# Substitutions in an antibody Fv designed against CopZ

CopZ is a small bacterial copper chaperone. The site addressed here spanned two of its helices and the neighbouring loops, including a pair of cysteines and an exposed histidine.

Target sequence: MKTDIIEVDGMTCGHCKSSVEGALTSLNGVSKAEVNLDAKNVTVEYDENMVEVSKMKTEIEDQGFDPK

Starting Fv: VH: QVQLVQSGAEVKKPGASVKVSCKGSGYRFGLYFIHWVRQAPGQRLEWIGEILGVLDLTKYNQKFKGRVTLTVDISASTAYMELSSLRSEDTAVYYCARADGGLGGLVSFTIWGQGTLVTVSS VL: DVVMTQSPLSLPVTPGEPASISCRSSQSLLHSNGNTILNWYLQKPGQSPQLLIYGVSNRFSGVPDRFSGSGSGTDFTLKISRVEAEDVGVYYCMQFVDDTPTFGQGTKVEIK

Predicted starting complex, target first:
């Protein structure tokens, strides 16, 4: 299990927070996703043997946001 | 192609319930908010509520006083709106719509179902 | 709830002429995050609504450039630079700044 923080531009509202958290927790291997709107990031807890950060960033892009 | 297809027209008596379905295709259904909006004859659009399927996260317009229930069956790619204790003033076309956030969180309803006429008459 | 008031409610136009629709809100639509979620929809006869403009001034994909939106705070405008026959229908503004989206009364645009 690892914890990482992904910086994400374009998350400005509660709907944004819910969409990103929902998309990430739907991934196999992601156990927790928590968006901080003020800090413009998401904190993820995940199994590094099941999912890579690159896949999480792709899911965030698919929701219409800009991961860094 | 992203689409929302709704169930057919319903005729109901006062006091009954109606359940309208909204089936999505062309995208991962539970990952986007589905909103429900109605339009009584000759009236403006009125928001009913929203649901995000993957989190089972709902919010309702308080004007419906707990008469509305929104659900999603993700495996069937279908959202449902159930409205109970129907009154004649609930006669309307009911729409489902997918919300997109876009850049900067500028939420908009980009995909709409074709509408479902619900008629409540004695 | 935020009340949205449109004017005019009926707008007969001659094809090729400009049209302008006003939308006023009961309170500022400028969110503390800097966003203004003021959208315009067109409902053509017998159809469901379709998005034209989102976030005050952004044209949705496929919307002709004769449609433009402007405004800030409580006062917003949709303009059609040259009305075409397919532009007939009812135009609604909508806000989604607070928890409950609300729509204006609609402006019926028709050919005279």
């Amino acid at each position: 299990m690892k914890t990482d923080i992904i910086e994400v531009d374009g998350m400005t509202c509660g709907h944004c927070k819910s969409s990103v958290e929902g998309a990430l927790t739907s991934l196999n291997g992601v156990s927790k996703a928590e968006v901080n709107l003020d800090a413009k990031n998401v904190t993820v807890e995940y199994d590094e043997n099941m999912v890579e950060v690159s896949k999480m960033k792709t899911e965030i892009e698919d929701q219409g946001f800009d991961p860094k | 192609q992203v689409q929302l297809v709704q169930s057919g027209a319903e005729v109901k008596k006062p006091g009954a319930s109606v359940k309208v379905s909204c089936k999505g295709s062309g995208y991962r259904f539970g990952l986007y908010f589905i909103h429900w909006v109605r339009q009584a004859p000759g009236q403006r659009l009125e928001w009913i509520g929203e649901i995000l399927g993957v989190l089972d996260l709902t919010k309702y317009n308080q004007k419906f006083k707990g008469r509305v229930t929104l659900t999603v069956d993700i495996s069937a790619s279908t959202a449902y709106m159930e409205l109970s204790s129907l009154r004649s003033e609930d006669t309307a076309v009911y729409y489902c719509a997918r919300a997109d956030g876009g850049l900067g969180g500028l939420v908009s309803f980009t995909i709409w179902g074709q509408g479902t006429l619900v008629t409540v008459s004695s | 709830d935020v009340v949205m008031t449109q004017s005019p409610l009926s707008l007969p136009v001659t094809p090729g002429e400009p049209a302008s629709i006003s939308c006023r809100s009961s309170q500022s639509l400028l969110h503390s995050n800097g966003n203004t979620i003021l959208n315009w929809y067109l409902q053509k006869p017998g159809q469901s609504p379709q998005l034209l403009i989102y976030g005050v001034s952004n044209r949705f994909s496929g919307v002709p450039d004769r449609f433009s939106g402007s405004g800030s705070g409580t006062d917003f405008t949709l303009k059609i630079s040259r009305v075409e026959a397919e532009d007939v229908g009812v135009y609604y503004c909508m806000q989604f700044v607070d928890d409950t989206p609300t729509f204006g009364q609609g402006t019926k645009v028709e050919i005279k």

Residues were numbered sequentially along each chain, not by an antibody scheme. All structures and the effects of all substitutions were inferred from computational predictions, not measured.

In the starting model, heavy-chain Phe33 and Glu50 and light-chain Phe96 surrounded CopZ His15. Heavy-chain Leu52, Val54 and Leu55 covered the target helix at Ser18 and Gly22. Heavy-chain Arg28 formed salt bridges with CopZ Glu59 and Asp62, and heavy-chain Tyr32 hydrogen-bonded to the latter's backbone. Light-chain Asn33 and Asn35 hydrogen-bonded to CopZ Thr12.

1. Introduced together, heavy-chain Leu55Asp and Gly105Ser were a predicted setback for binding. Leu55 had rested against CopZ Ser18 and Gly22, and Gly105 had skimmed the cysteine loop. The variant could not be placed reliably, so the cause was uncertain, though a charge may suit that close helix contact poorly. The starting Fv remained the parent sequence, the best design so far.

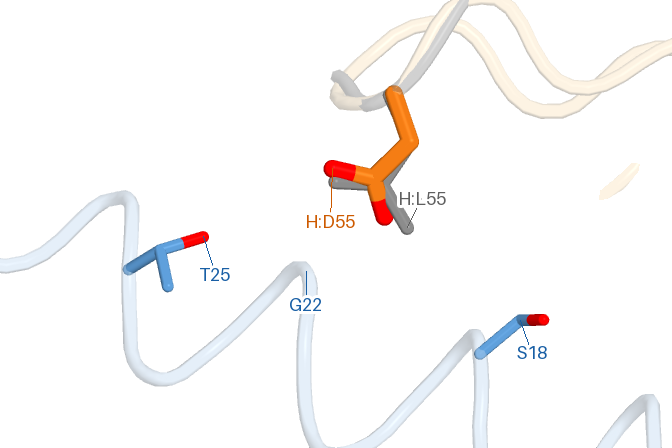
Heavy-chain Leu55Asp, overlaid on the parent's pose near CopZ Ser18, Gly22 and Thr25, with the old side chain gray, the new one orange and target residues blue. Each close-up shows one of several predicted models, with close polar atoms joined by dashes; the description keeps to bonds found in a majority of the models.

2. The predicted effect of light-chain Ile37Tyr on binding, judged against the parent sequence, was an improvement. This CDR-L1 isoleucine had made no consistent contact, whereas tyrosine just reached CopZ Thr12 and Cys13. The longer side chain may have filled space at the interface edge. It was carried forward.

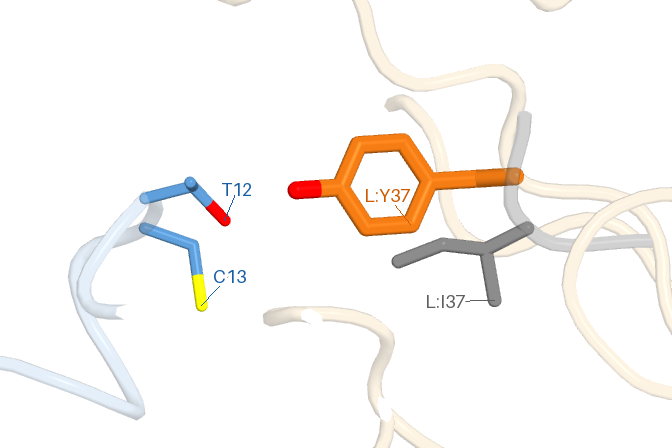
Light-chain Ile37Tyr with CopZ Thr12 and Cys13.

3. Heavy-chain Arg28Lys, Tyr32Ala and Val54Leu were evaluated, and the result was modelled as a far looser binder than the parent sequence. No dependable pose emerged. All three original residues had touched the target, and losing the tyrosine's hydrogen bond to CopZ Asp62 was one plausible cost.

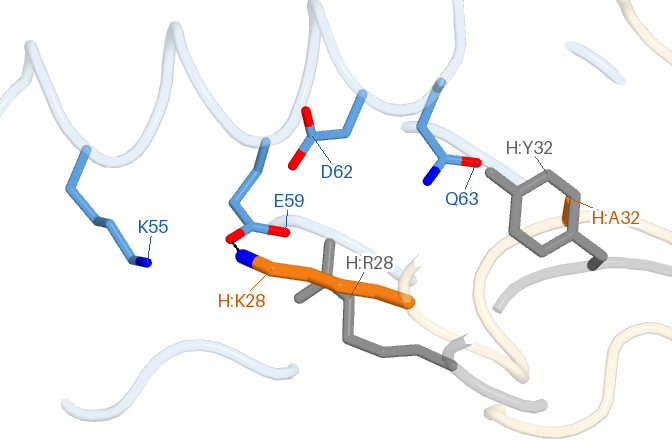
Heavy-chain Arg28Lys and Tyr32Ala with CopZ Lys55, Glu59, Asp62 and Gln63.

4. Heavy-chain Arg28Ala with light-chain Asn33Thr and Tyr37Gly gave what was predicted to be a poorer binder. The salt bridges to CopZ Glu59 and Asp62 disappeared, as did the tyrosine's glancing contact. Both light-chain hydrogen bonds to CopZ Thr12 gave way to simple packing, which apparently could not replace the polar contacts.

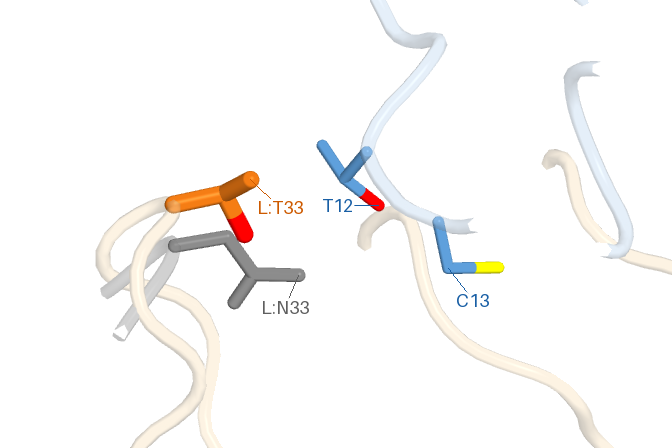
Light-chain Asn33Thr with CopZ Thr12 and Cys13.

5. After heavy-chain Arg28Lys and Gly101Val, the computed affinity was higher. In CDR-H3, valine settled against CopZ His15 and Phe65, where glycine had only grazed the surface. This added packing probably outweighed the loss of the salt bridge to CopZ Asp62 and of hydrogen bonds to Asp62 and Thr12. Both substitutions were kept.

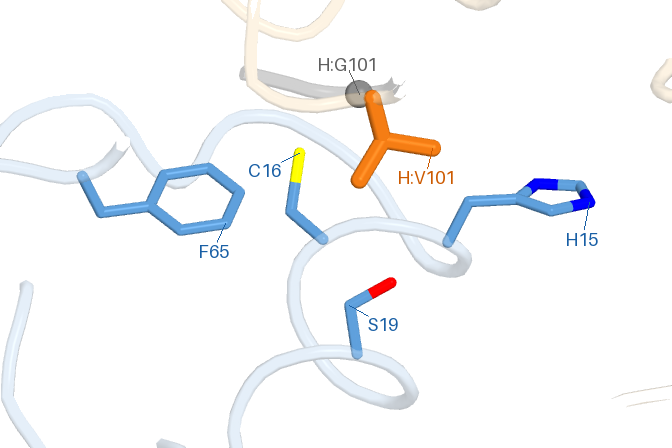
Heavy-chain Gly101Val with CopZ His15, Cys16, Ser19 and Phe65.

6. The heavy-chain Leu31Ile and Phe33Arg substitutions greatly reduced predicted affinity. In CDR-H1, Leu31 had lain against CopZ Ala23, and Phe33 against His15 and Ser18. The variant had no reliable pose, but exchanging a central aromatic ring for a charge was a likely burden.

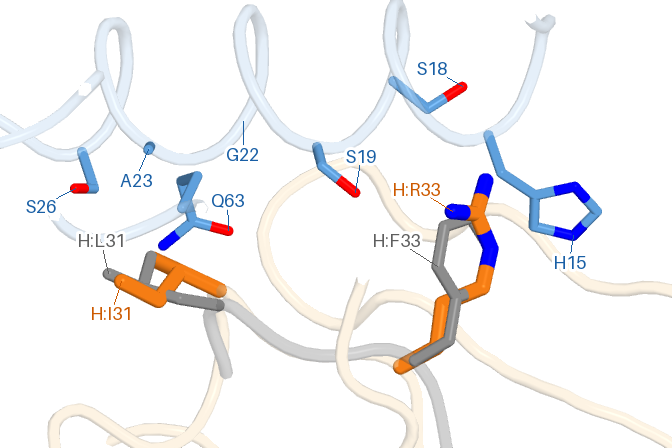
Heavy-chain Leu31Ile and Phe33Arg with CopZ His15, Ser18, Gly22 and Ala23.

7. Introduced into the parent sequence, heavy-chain Tyr32Glu and Phe33Thr were a large predicted setback. The binding geometry was left uncertain. Threonine would cover less of CopZ His15 than phenylalanine had, and glutamate might be repelled by CopZ Asp62.

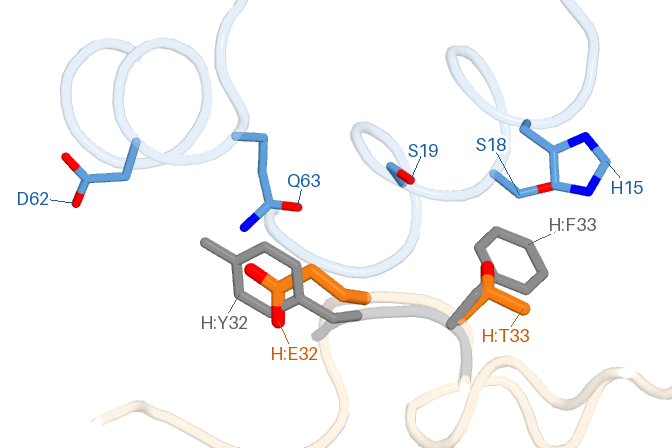
Heavy-chain Tyr32Glu and Phe33Thr, overlaid on the parent's pose near CopZ His15, Ser18, Asp62 and Gln63.

8. The modelled effect of heavy-chain Lys28Arg and Phe29Ile with light-chain Pro101Ala was an improvement in binding. Arginine kept the salt bridge to CopZ Glu59, while the other two positions had no stable target contact before or after. Heavy-chain Tyr32 regained its bond to CopZ Asp62 and leaned on Gln63, although heavy-chain Leu31 eased off CopZ Ala23. The benefit may have come indirectly from a shift in CDR-H1. All three were retained.

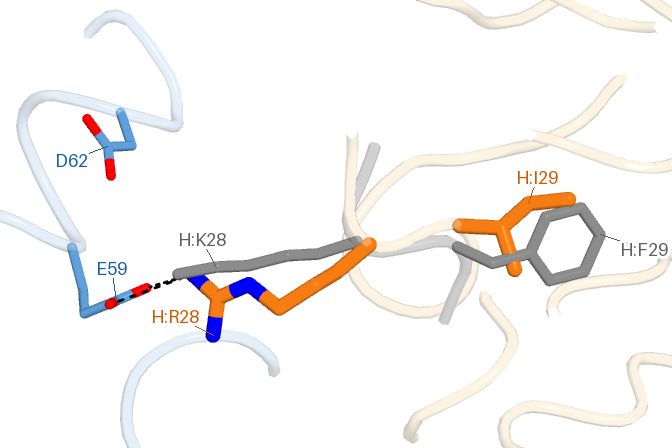
Heavy-chain Lys28Arg and Phe29Ile with CopZ Glu59 and Asp62.

9. Heavy-chain Phe33His, Leu52Phe and Leu55Tyr were evaluated, giving a far looser binder in the prediction. Tyr55 hydrogen-bonded to CopZ Glu21 and Phe52 covered Ser18 and Gly22, but His33 no longer reached Ser18. Heavy-chain Tyr32 also lost its hold on CopZ Asp62 and Gln63, suggesting that the bulkier CDR-H2 rings displaced the binder.

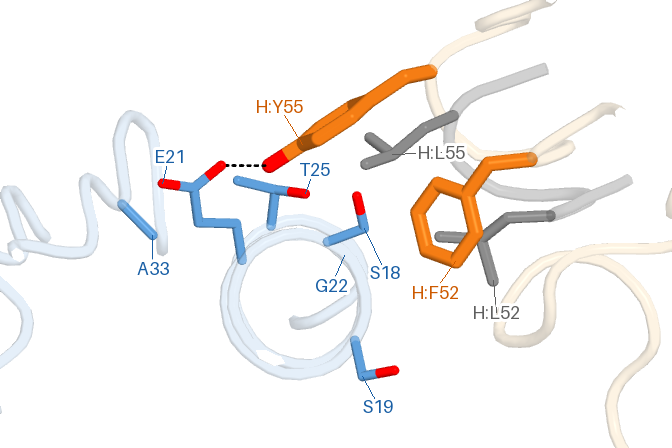
Heavy-chain Leu52Phe and Leu55Tyr with CopZ Ser18, Glu21 and Gly22.

10. With heavy-chain Ile29Phe and Val101Gly, the Fv was expected to be a much poorer binder. Position 29 stayed out of contact, while glycine gave up valine's packing against CopZ His15. Heavy-chain Tyr32 also slipped off CopZ Gln63. The missing valine offered the most direct explanation, although it was not tested alone.

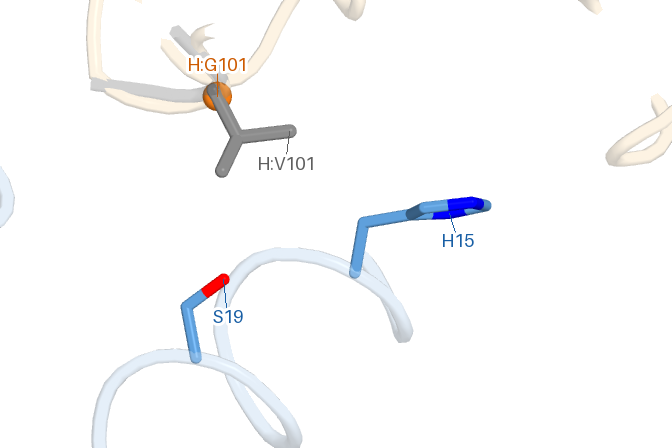
Heavy-chain Val101Gly with CopZ His15 and Ser19.

11. After heavy-chain Gly102Tyr, predicted affinity was far lower. Glycine had sat lightly against CopZ Gln63, Gly64 and Phe65, but tyrosine found no lasting contact. Hydrogen bonds from heavy-chain Tyr32 and light-chain Asn35 were lost, though others formed to CopZ Thr12. The ring probably did not fit, forcing the loops to rearrange.

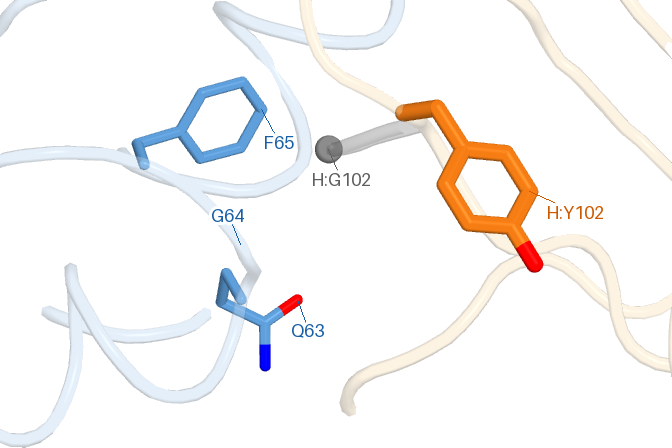
Heavy-chain Gly102Tyr with CopZ Gln63, Gly64 and Phe65.

12. The heavy-chain Gly105Leu and light-chain Asn33Thr substitutions were about neutral for computed affinity. Position 105 left the cysteine loop, and threonine lacked asparagine's bond to the CopZ Thr12 backbone. A new backbone hydrogen bond between heavy-chain Leu103 and CopZ Gly64 may have compensated. The parent sequence was unchanged.

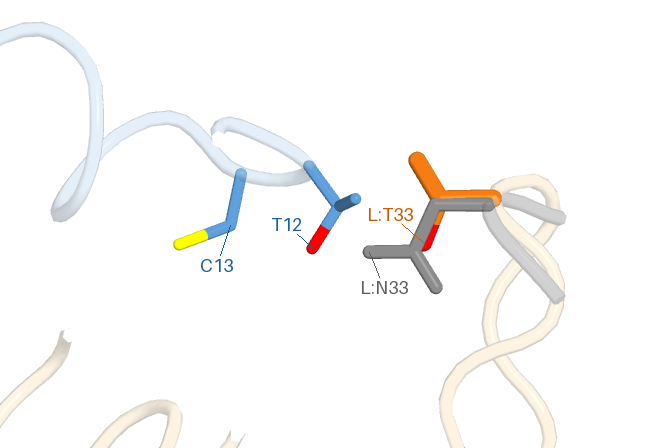
Light-chain Asn33Thr with CopZ Thr12 and Cys13.

13. Introduced together, heavy-chain Glu50His, Val101Asn and Gly105Trp were a major setback for modelled binding. Asparagine hydrogen-bonded to CopZ Ser19 and tryptophan lay against Thr12. However, CopZ His15 lost both the glutamate's hydrogen bond and the valine's packing, which probably mattered more than these gains.

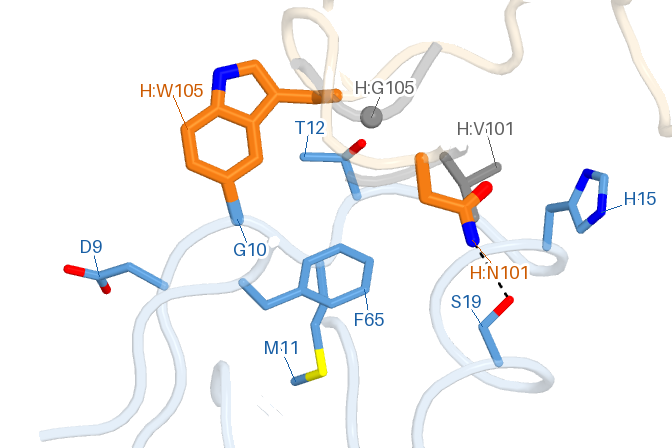
Heavy-chain Val101Asn and Gly105Trp with CopZ Thr12, His15, Ser19 and Phe65.

14. The predicted effect of heavy-chain Leu31Asn and Val101Phe was a reduction in binding. Asparagine replaced leucine's faint contacts with a hydrogen bond to CopZ Ser26. Phenylalanine still met CopZ His15, but heavy-chain Val107 no longer did, so the larger ring may have crowded it out.

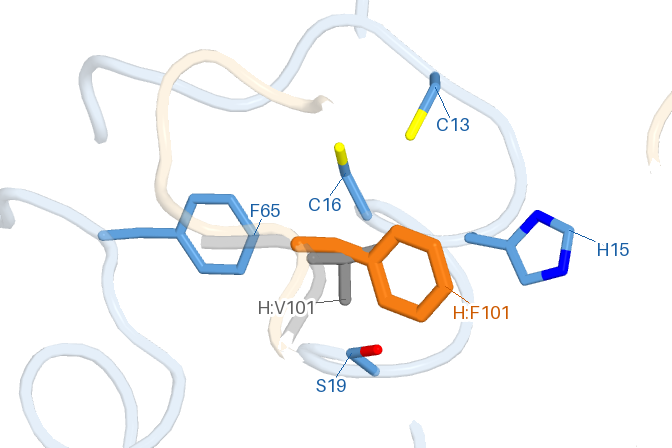
Heavy-chain Val101Phe with CopZ His15, Cys16, Ser19 and Phe65.

15. Heavy-chain Arg28Lys and Ile29Phe were evaluated with light-chain Asn58Asp, and the result was a looser predicted binder. Lysine kept the salt bridge to CopZ Glu59 but approached CopZ Lys55, a possible source of repulsion. The other two positions stayed clear of the target. Since lysine had also been part of the gain in trial 5, the contacts explained this only partly.

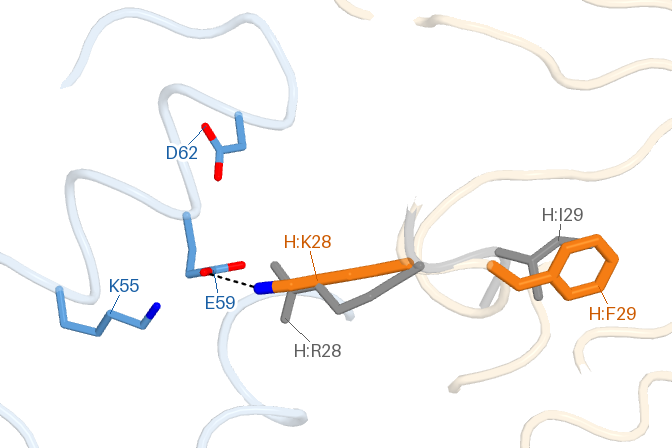
Heavy-chain Arg28Lys and Ile29Phe with CopZ Lys55, Glu59 and Asp62.

16. With heavy-chain Phe33Arg alone, the Fv was predicted to be a far poorer binder. Arginine hydrogen-bonded to CopZ His15 and Ser18 but lacked the ring's packing against Ser18, and light-chain Asn35 lost its bond to CopZ Thr12. This single change suggested that a flat, nonpolar surface was worth more here than extra hydrogen bonds.

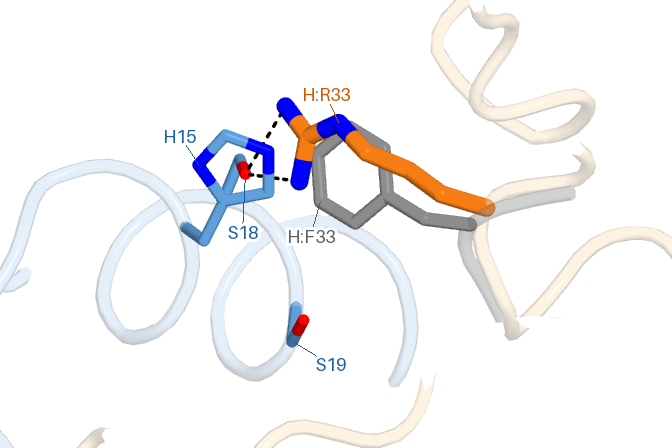
Heavy-chain Phe33Arg with CopZ His15, Ser18 and Ser19.

17. After heavy-chain Val101Gly and Val107Gly with light-chain His31Asp, modelled affinity was much lower. Both valines had pressed against CopZ His15, and neither glycine did. The light-chain position made no persistent contact in either form, so uncovering the target histidine was the likelier cause.

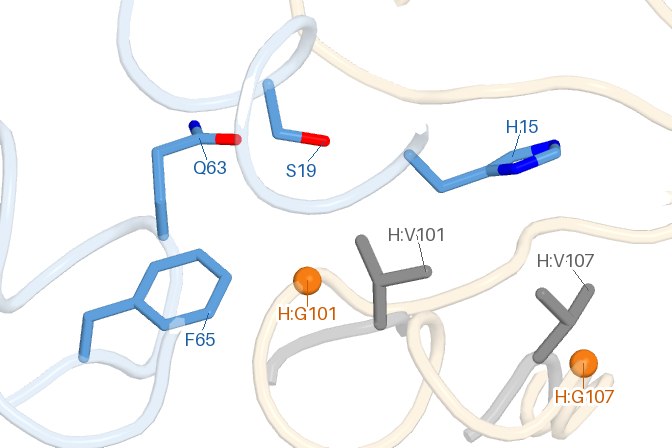
Heavy-chain Val101Gly and Val107Gly with CopZ His15, Ser19, Gln63 and Phe65.

18. The heavy-chain Gly102Arg substitution reduced predicted affinity. Arginine made fuller contact with CopZ Gly64, but heavy-chain Tyr32 released CopZ Asp62 and Gln63, and heavy-chain Leu55 left Ser18. As with tyrosine, a large side chain here seemed to disturb contacts elsewhere.

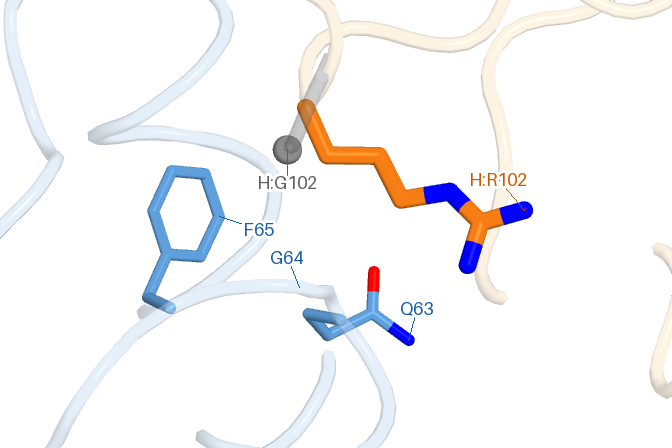
Heavy-chain Gly102Arg with CopZ Gln63, Gly64 and Phe65.

The best design came from trial 8 and differed from the start by heavy-chain Phe29Ile and Gly101Val and light-chain Ile37Tyr and Pro101Ala. It was predicted to bind far better than the starting Fv, with a confidently modelled interface.

Final Fv: VH: QVQLVQSGAEVKKPGASVKVSCKGSGYRIGLYFIHWVRQAPGQRLEWIGEILGVLDLTKYNQKFKGRVTLTVDISASTAYMELSSLRSEDTAVYYCARADVGLGGLVSFTIWGQGTLVTVSS VL: DVVMTQSPLSLPVTPGEPASISCRSSQSLLHSNGNTYLNWYLQKPGQSPQLLIYGVSNRFSGVPDRFSGSGSGTDFTLKISRVEAEDVGVYYCMQFVDDTATFGQGTKVEIK

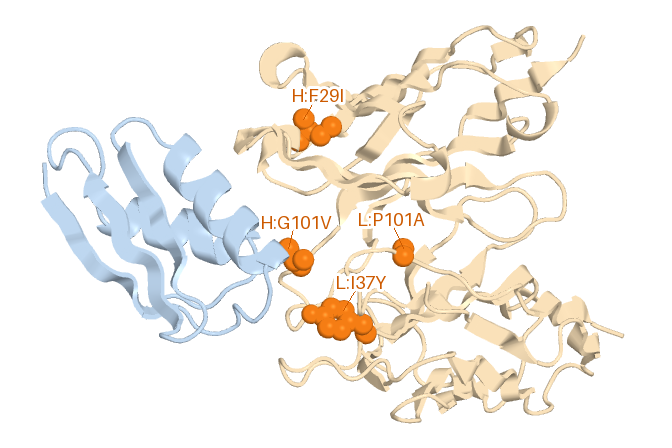
The final complex, with CopZ pale blue, the Fv pale orange and side chains that differ from the start as orange spheres.

Overall, the predictions favored enclosing CopZ His15 with aromatic rings (heavy-chain Phe33, light-chain Phe96), compact nonpolar side chains (heavy-chain Val101 and Val107) and a hydrogen-bond partner (heavy-chain Glu50), with light-chain Asp99 alongside. Around this centre, they favored aliphatic residues at heavy-chain 52, 54 and 55 over CopZ Ser18 and Gly22, and heavy-chain Arg28 and Tyr32 against CopZ Glu59, Asp62 and Gln63. At CopZ Thr12, the best design used light-chain Asn33 and Asn35 for hydrogen bonds, with Tyr37 nearby.

The predictions disfavored arginine at heavy-chain 33 and bulky replacements for heavy-chain Gly102. Combined substitutions also argued against removing the CDR-H3 valines or placing large rings at heavy-chain 52 and 55. New hydrogen bonds did not rescue variants that gave up packing around CopZ His15.